# Tuning a helical minibinder against a GST C-terminal domain-containing protein

The binding site on this target, a GST C-terminal domain-containing protein from Alphaproteobacteria, poses a problem of mixed chemistry. Its mostly helical surface sets aliphatic and aromatic side chains beside charged groups of both signs. A binder must cover the nonpolar patches while leaving the polar groups either paired or exposed to water.

Target sequence: MLPADARLRARARETSRFHDTRLEPLLRGCFAHVAPATRDLEIVSANLSLLEKRLGQLALMVAPSPLLFGDQLTITDCGFVPSFALMKTLSGVFDFDLKMPQKLADYESALTAHPSVAAHNTAYYAALEAWVASKFA

The starting design is a 94-residue minibinder that lays two helices across the site.

Starting sequence: AAPPPPFGPDRRDRDRDAARERRREREREREREYAEIWRRRREVRDRYERRLDRIRREAEKSGDKEALKELRKVLAEFVLEFAEMFFKESFAVA

Here is the predicted structure of the unmutated complex.
Amino acid sequence: MLPADARLRARARETSRFHDTRLEPLLRGCFAHVAPATRDLEIVSANLSLLEKRLGQLALMVAPSPLLFGDQLTITDCGFVPSFALMKTLSGVFDFDLKMPQKLADYESALTAHPSVAAHNTAYYAALEAWVASKFA
Amino acid sequence: AAPPPPFGPDRRDRDRDAARERRREREREREREYAEIWRRRREVRDRYERRLDRIRREAEKSGDKEALKELRKVLAEFVLEFAEMFFKESFAVA
Repeated sequence: MLPADARLRARARETSRFHDTRLEPLLRGCFAHVAPATRDLEIVSANLSLLEKRLGQLALMVAPSPLLFGDQLTITDCGFVPSFALMKTLSGVFDFDLKMPQKLADYESALTAHPSVAAHNTAYYAALEAWVASKFA
Repeated sequence: AAPPPPFGPDRRDRDRDAARERRREREREREREYAEIWRRRREVRDRYERRLDRIRREAEKSGDKEALKELRKVLAEFVLEFAEMFFKESFAVA
């Protein structure tokens, strides 16, 4: 659901653009490195370190309460669902301690606890685990 | 007019130039791929945004609990469609 206020709608679109163009590509840049045979940890570390910097920038852009625009789930929130799952999964695969600002960690907790997200999130993590396992075979 | 100076890069210069050009071409290809991914994602977001705006306007007119259920259903569909698109692109590239 989009916010009704024109200023909030502009902020929602800005946040979605930041996610799609500044955050998600760094996670995608790691996909080819999940398999040990094709892994370049220097590229992975560079991507994940830059992701930390971009998460710091995101924290300056948003004020979740508890979701991005209050208690109601919006389309802007939904874009973060797969990206947070990837952040957790890939950090585990590469043994990278991905530092997340507390504001965003609290937001992630609220987002994953939301009933609509929780209803599908188990399937997301199962699919990610299966995908990762397929790269180690 | 004076004859052109005799020159020709040696083999190592040509190899280095060719390597740099292949690297630049791969970078351009990746940029085109990312641009297409971002375009598709923008299109998906825009489609659901228009759909949600329609439903919100109807709910405001009627105060209808069924319209609120429809909004939640559309958001759940977006999450699934976005996740499927994301996974499909991830797995196809790897």

All structures and effects on binding described here come from computational prediction, not from laboratory measurement. Each step mutates the running best binder, initially the starting design, and is compared with it.

## 1. Ala83Gly + Ser90Asn

On binder helix 2, Ala83 rests against target Tyr124 and Ser90 against target Phe31. The double mutant is predicted to be about as effective a binder as the running best and is not kept. Gly83 only grazes the target, while Asn90 retains its contact and adds a hydrogen bond to target Arg28. A small loss and a small gain may cancel.

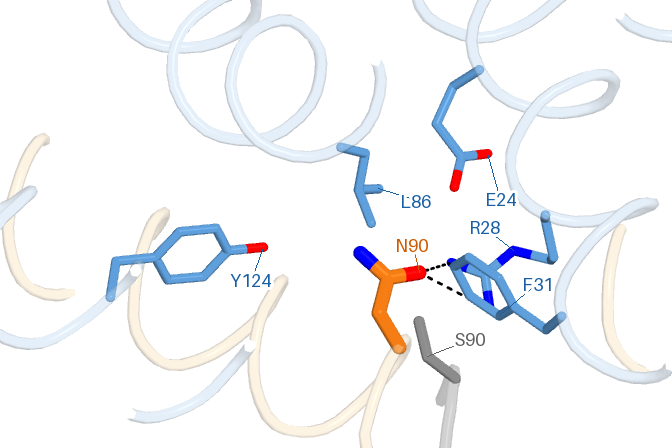
Ser90Asn near target Arg28 and Phe31, with the old side chain gray, the new one orange and target residues blue. These views use one predicted model apiece and draw its polar contacts as dashes; only those that persist from model to model count as bonds in the text.

## 2. Arg11Trp

Arg11, on binder helix 1, makes no lasting contact with the target. The mutation yields a binder expected to grip about as firmly, and it is dropped. Tryptophan finds no partner either, probably because the position lies too far from the interface.

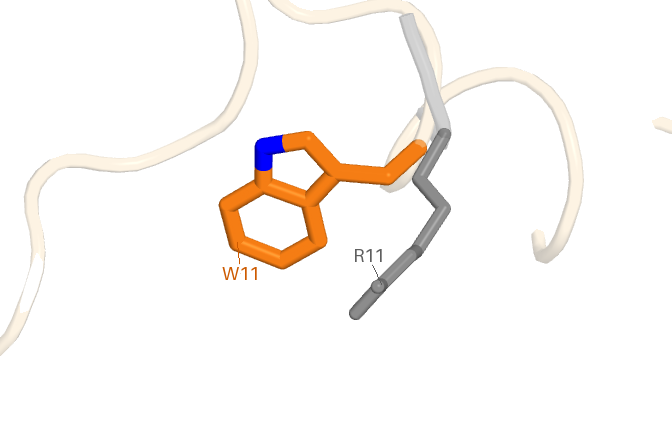
Arg11Trp, with no target residue near enough to show.

## 3. Asp53Thr

Consider Asp53Thr, which replaces a helix 1 residue salt-bridged to target Arg9. Predicted affinity is essentially unchanged, and Asp53 stays. Threonine has no stable target contact, so the bridge appears dispensable, as ion pairs often are when water competes for them.

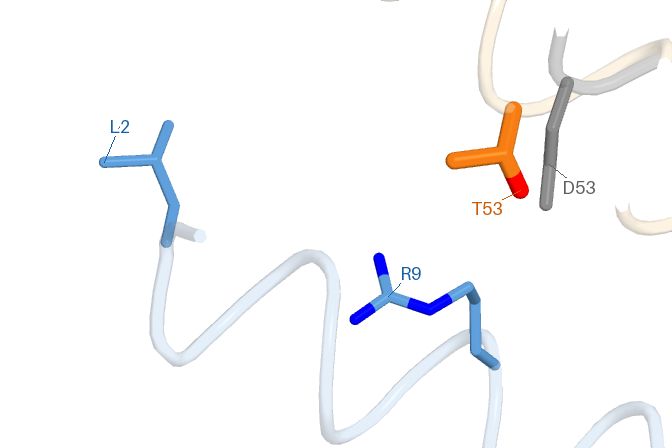
Asp53Thr beside target Leu2 and Arg9.

## 4. Leu80Phe

Leu80 on helix 2 leans on target His120. The variant is modelled as a similarly effective binder and is set aside. Phenylalanine does not maintain the contact, which suggests that this position contributes little.

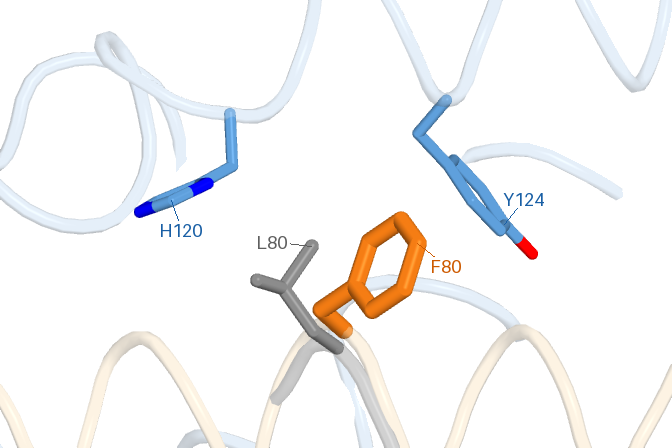
Leu80Phe with target His120 and Tyr124.

## 5. Arg45His + Val79Met

Arg45 on helix 1 hydrogen-bonds to target Ser16 and His19 and forms a salt bridge with target Asp20. Val79 on helix 2 touches target Cys78. Together the mutations yield a binder with much the same computed grip, and neither is retained.

His45 only brushes the target, whereas Met79 extends from target Cys78 to Ser116, Val117 and His120. The wider packing may offset the lost polar bonds, or both changes may matter little.

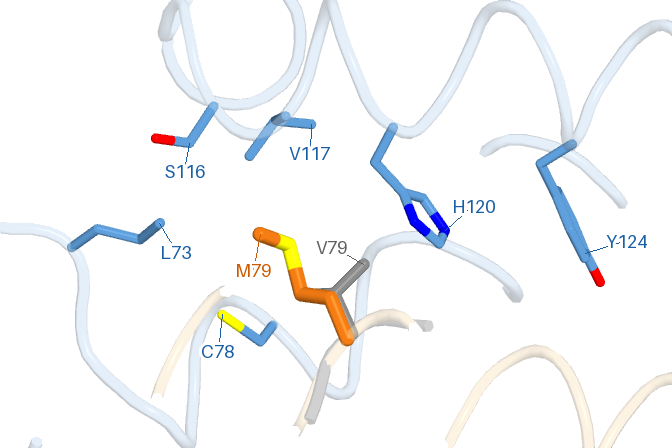
Val79Met among target Cys78, Ser116, Val117 and His120.

## 6. Trp38Lys + Phe82Ser

Trp38 on helix 1 covers target Asp20 and Thr21, and Phe82 on helix 2 sits over target Gly79 and Pro82. With both replaced, predicted affinity is lowered, and the running best stands.

The variant cannot be placed reliably on the target, so its contacts are unknown. Serine is plausibly too small to fill the space over the target glycine, but its effect cannot be separated from that of the lysine.

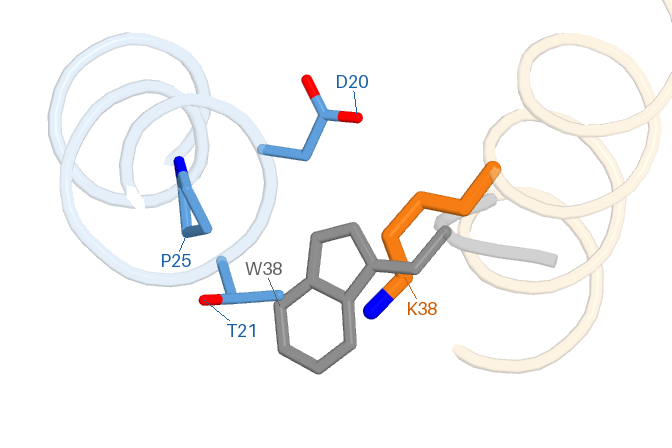
Trp38Lys with target Asp20, Thr21 and Pro25.

## 7. Tyr34Phe

Tyr34 on helix 1 lies against target Arg28. The phenylalanine variant is predicted to be a comparable binder and is not adopted. Its ring makes the same contact, so the hydroxyl group seems unnecessary.

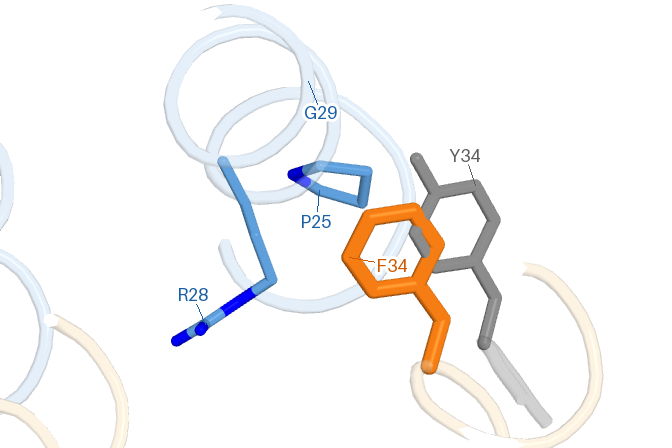
Tyr34Phe beside target Pro25 and Arg28.

## 8. Arg45Met + Glu89Lys

Binder Arg45 bonds to target Ser16, His19 and Asp20, while Glu89 on helix 2 pairs with target Arg28. The two mutations yield a binder expected to grip less firmly, and they are discarded.

No dependable model of the complex emerges. Methionine cannot reproduce the polar bonds of arginine, and Lys89 would bring a positive charge toward target Arg28. Charge reversal is a reasonable suspect, since step 5 tolerates the loss of Arg45, but neither mutation is tested alone.

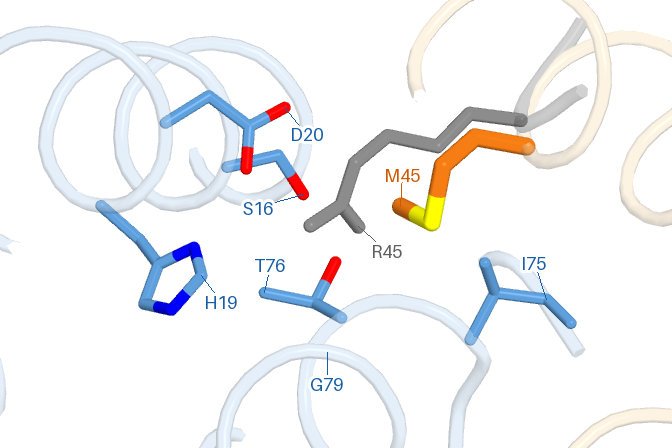
Arg45Met with target Ser16, His19 and Asp20.

## 9. Phe82Trp + Ser90Thr

On helix 2, Phe82 contacts target Gly79 and Pro82, and Ser90 contacts target Phe31. Relative to the running best, the predicted affinity of the double mutant is raised, and both mutations are carried forward.

Trp82 preserves the packing and adds a hydrogen bond to the backbone of target Gly79, using an indole NH that phenylalanine lacks. Thr90, larger than serine by a methyl group, reaches target Trp131 as well as Phe31. Either addition could account for the gain.

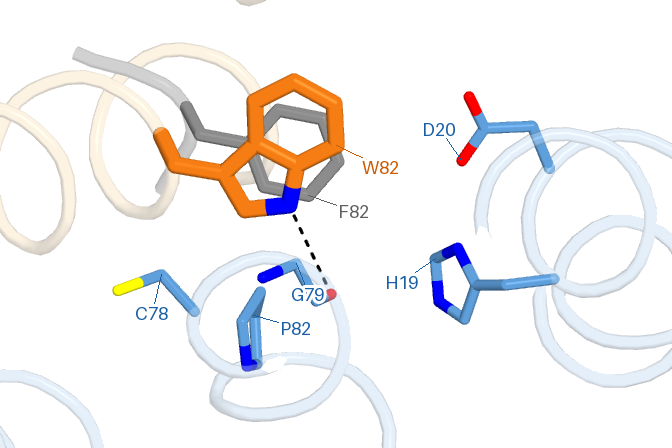
Phe82Trp over target Gly79 and Pro82, with His19 and Asp20 nearby.

## 10. Trp38Ser

In the running best, Trp38 covers target Asp20 and Thr21 and hydrogen-bonds to the Asp20 backbone. The serine variant is computed to bind about equally well and is not kept. Ser38 has no persistent target contact, so the large ring apparently contributes less than its contacts imply. Its removal alone is therefore unlikely to explain step 6.

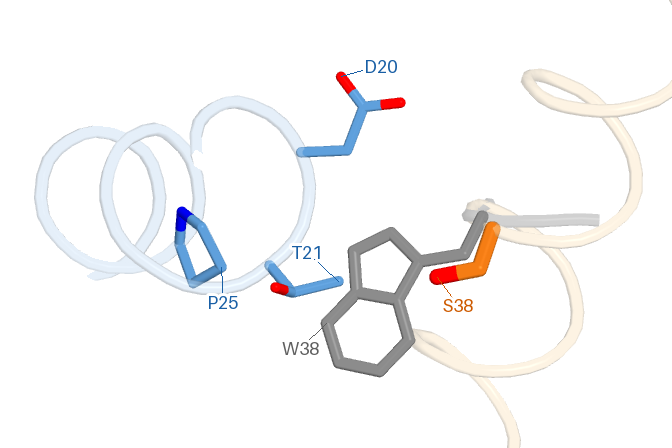
Trp38Ser near target Asp20, Thr21 and Pro25.

## 11. Ala76Ser + Val93Ala

Ala76 on helix 2 skims target Ser116 and His120, and Val93 in the binder's terminal loop skims target Arg28. Mutating both yields a binder predicted to hold about as firmly, so the running best is unchanged. Ser76 hydrogen-bonds to target His120, and Ala93 lightly meets target Phe31. The new bond may do little more than replace one made with water.

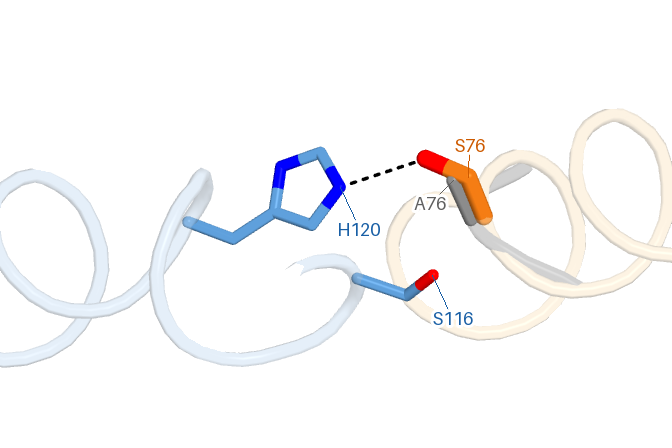
Ala76Ser beside target Ser116 and His120.

## 12. Arg11Trp

Consider Arg11Trp on the present running best, where Arg11 still has no regular target partner. Modelled affinity is neither appreciably raised nor lowered, and arginine remains. Trp11 again stays clear of the interface, which probably explains the indifference.

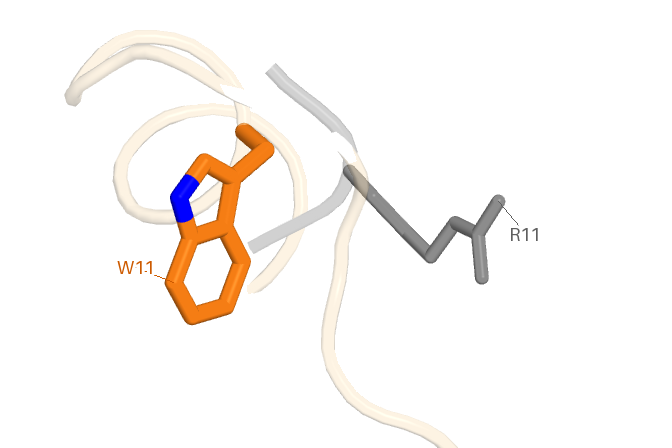
Arg11Trp, with the old binder laid onto the new pose and no target residue in range.

## 13. Phe91Arg

Phe91, near the end of helix 2, rests on target Trp131. The variant is expected to be an equally effective binder, or nearly so, and is passed over. Arg91 makes only glancing contact with that ring. Nearby, binder Thr90 gains a backbone hydrogen bond to target Trp131, and binder Val93 settles on target Phe31 and Ala32. These gains may balance the losses, which include the contact of binder Phe87 with target Tyr124.

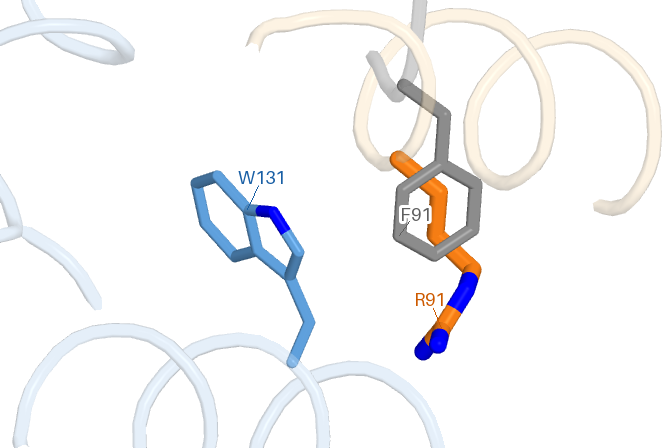
Phe91Arg next to target Trp131.

## 14. Arg56Gln

Arg56 on helix 1 sits close to target Arg9, another positive charge. The mutation yields a binder predicted to grip more firmly, and this becomes the running best.

Gln56 lies against target Leu2 and hydrogen-bonds to its backbone, and binder Leu52 now meets the same leucine. The gain belongs to this single mutation, probably because a neutral amide both removes the repulsion and suits the backbone available at the target's N-terminus.

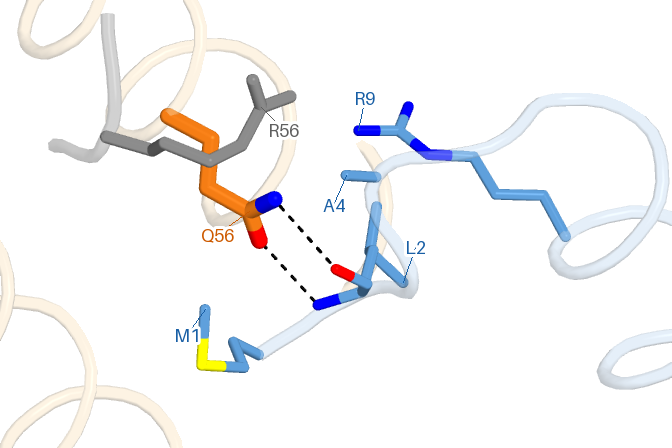
Arg56Gln with target Met1, Leu2 and Arg9.

## 15. Leu75Val

Consider Leu75Val, at a helix 2 position that spans target Leu73, Thr74 and Ile75. Computed affinity hardly moves, and leucine is retained. Of those partners, the shorter valine reaches only Leu73, suggesting that this patch tolerates less complete coverage.

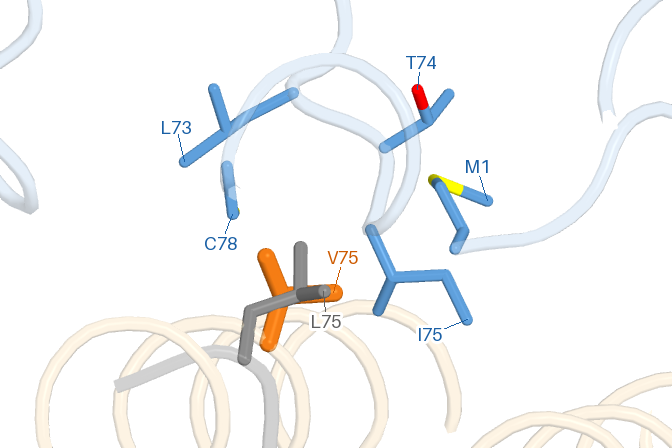
Leu75Val near target Leu73, Thr74 and Ile75.

## 16. Tyr34His + Phe78Trp

Binder Tyr34 contacts target Arg28, and Phe78 on helix 2 fits against target Ile75 and Cys78. The double mutant is predicted to be a far weaker binder and is rejected.

Its placement is too uncertain for contacts to be assigned. Tryptophan may be too bulky for the space that Phe78 occupies, and histidine may be a poorer partner for the target arginine. The neutral result of step 7 does not clear His34, because phenylalanine keeps the benzene ring.

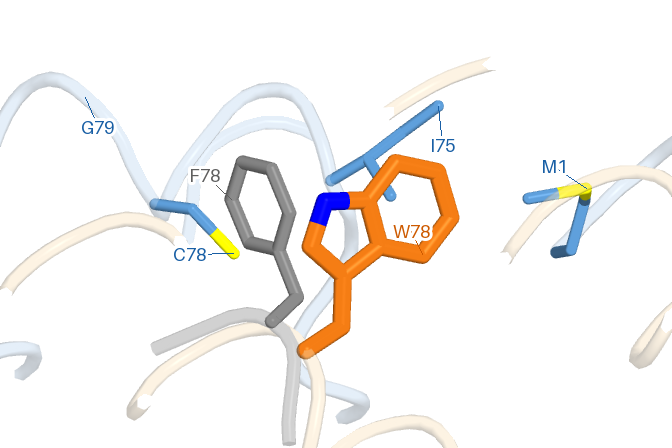
Phe78Trp with target Met1, Ile75, Cys78 and Gly79.

## 17. Ala83Ser + Phe91Met

On helix 2, Ala83 touches target Tyr124, and Phe91 now touches target Ala127 and Trp131. The pair yields a binder modelled to grip far more firmly, and both mutations join the running best.

Ser83 nestles against target Pro82 and Tyr124, with a hydrogen bond to target His120 and a backbone hydrogen bond with Tyr124. Met91 only grazes target Trp131. Elsewhere, binder Tyr34, Gln56 and Trp82 gain contact with target Pro25, Met1 and Asp20, respectively. A small hydroxyl-bearing side chain may seat the helix better, although the shares of the two mutations remain unresolved.

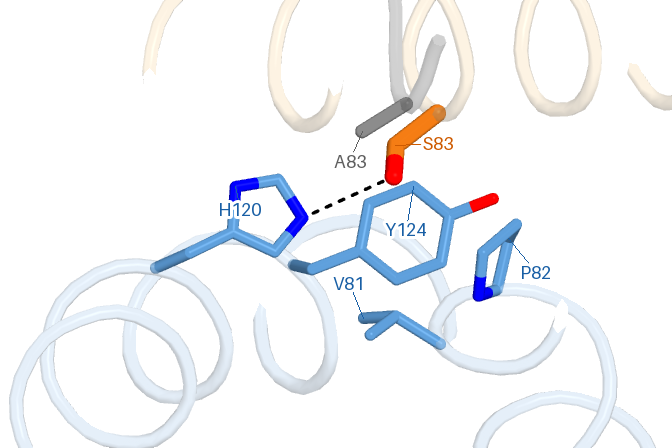
Ala83Ser among target Pro82, His120 and Tyr124.

## 18. Arg12Asn + Leu80His

Arg12 on helix 1 has no sustained target contact, and binder Leu80 now only brushes target His120. With both mutated, expected affinity stays about level, and neither change is kept. Asn12 and His80 are just as uninvolved, consistent with positions outside the interface and at its edge.

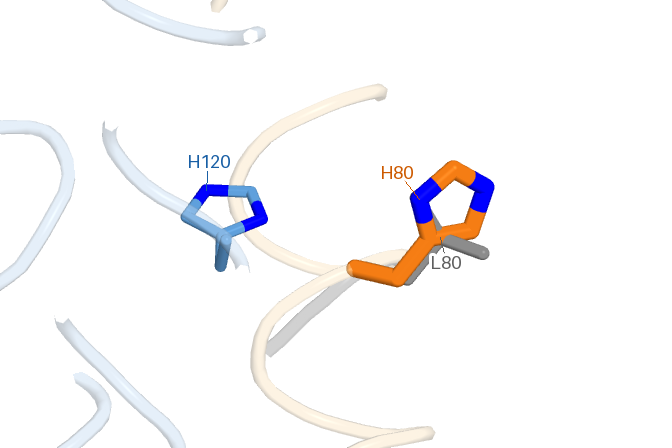
Leu80His beside target His120.

## 19. Arg11Trp

Binder Arg11 remains without a stable partner on the target. The tryptophan variant is predicted to be about as effective a binder and is not adopted. Trp11 again fails to engage, and closer packing of binder Met91 on target Trp131 brings no evident benefit.

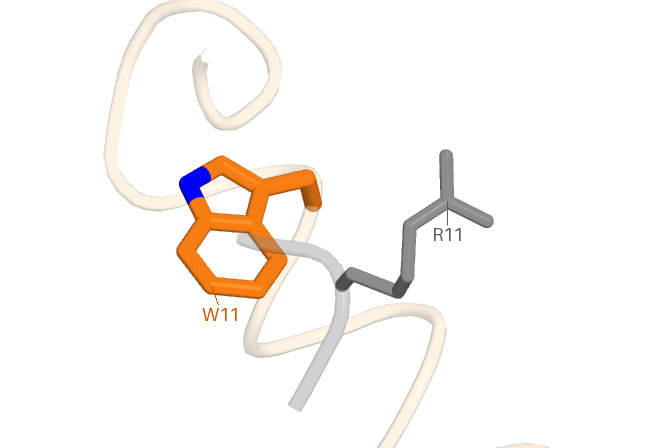
Arg11Trp, with the old binder superimposed on the new pose and no target residue close enough to draw.

## The resulting design

The best design overall comes from step 17 and carries Arg56Gln + Phe82Trp + Ala83Ser + Ser90Thr + Phe91Met. It is predicted to bind far better than the starting design, and its interface is modelled with confidence.

Final sequence: AAPPPPFGPDRRDRDRDAARERRREREREREREYAEIWRRRREVRDRYERRLDRIQREAEKSGDKEALKELRKVLAEFVLEWSEMFFKETMAVA

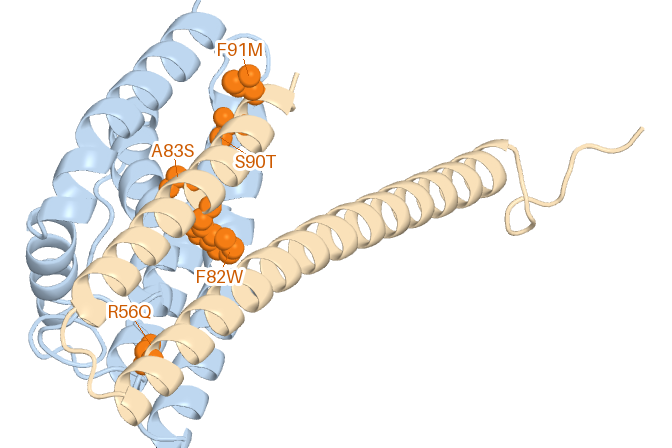
The whole final complex, with the target pale blue, the binder pale orange and the side chains that differ from the start as orange spheres.

## What the target asks of a binder

The predictions favor a largely nonpolar face on binder helix 2. Leu75, Phe78 and Val79 cover the patch around target Ile75 and Cys78, Phe86 meets target Pro82, and Phe87 meets target Leu128 and Trp131. Within this face, the favored side chains combine packing with hydrogen bonding: tryptophan at 82, serine at 83 and threonine at 90. Each arrives in a double mutant, so its individual worth is uncertain.

On helix 1, the clearest preference is for neutral glutamine over arginine at position 56, near target Arg9. The best design also keeps complementary charges, pairing binder Arg41, Arg45, Glu49 and Glu89 with target Glu24, Asp20, Arg13 and Arg28, respectively. Binder positions 11, 12, 53, 80 and 91 appear permissive, and serine at 38 and valine at 75 are tolerated.

The predictions disfavor Trp38Lys + Phe82Ser, Arg45Met + Glu89Lys and, most strongly, Tyr34His + Phe78Trp. By inference, they argue against shrinking position 82, enlarging position 78 and placing positive charge beside the target's arginines.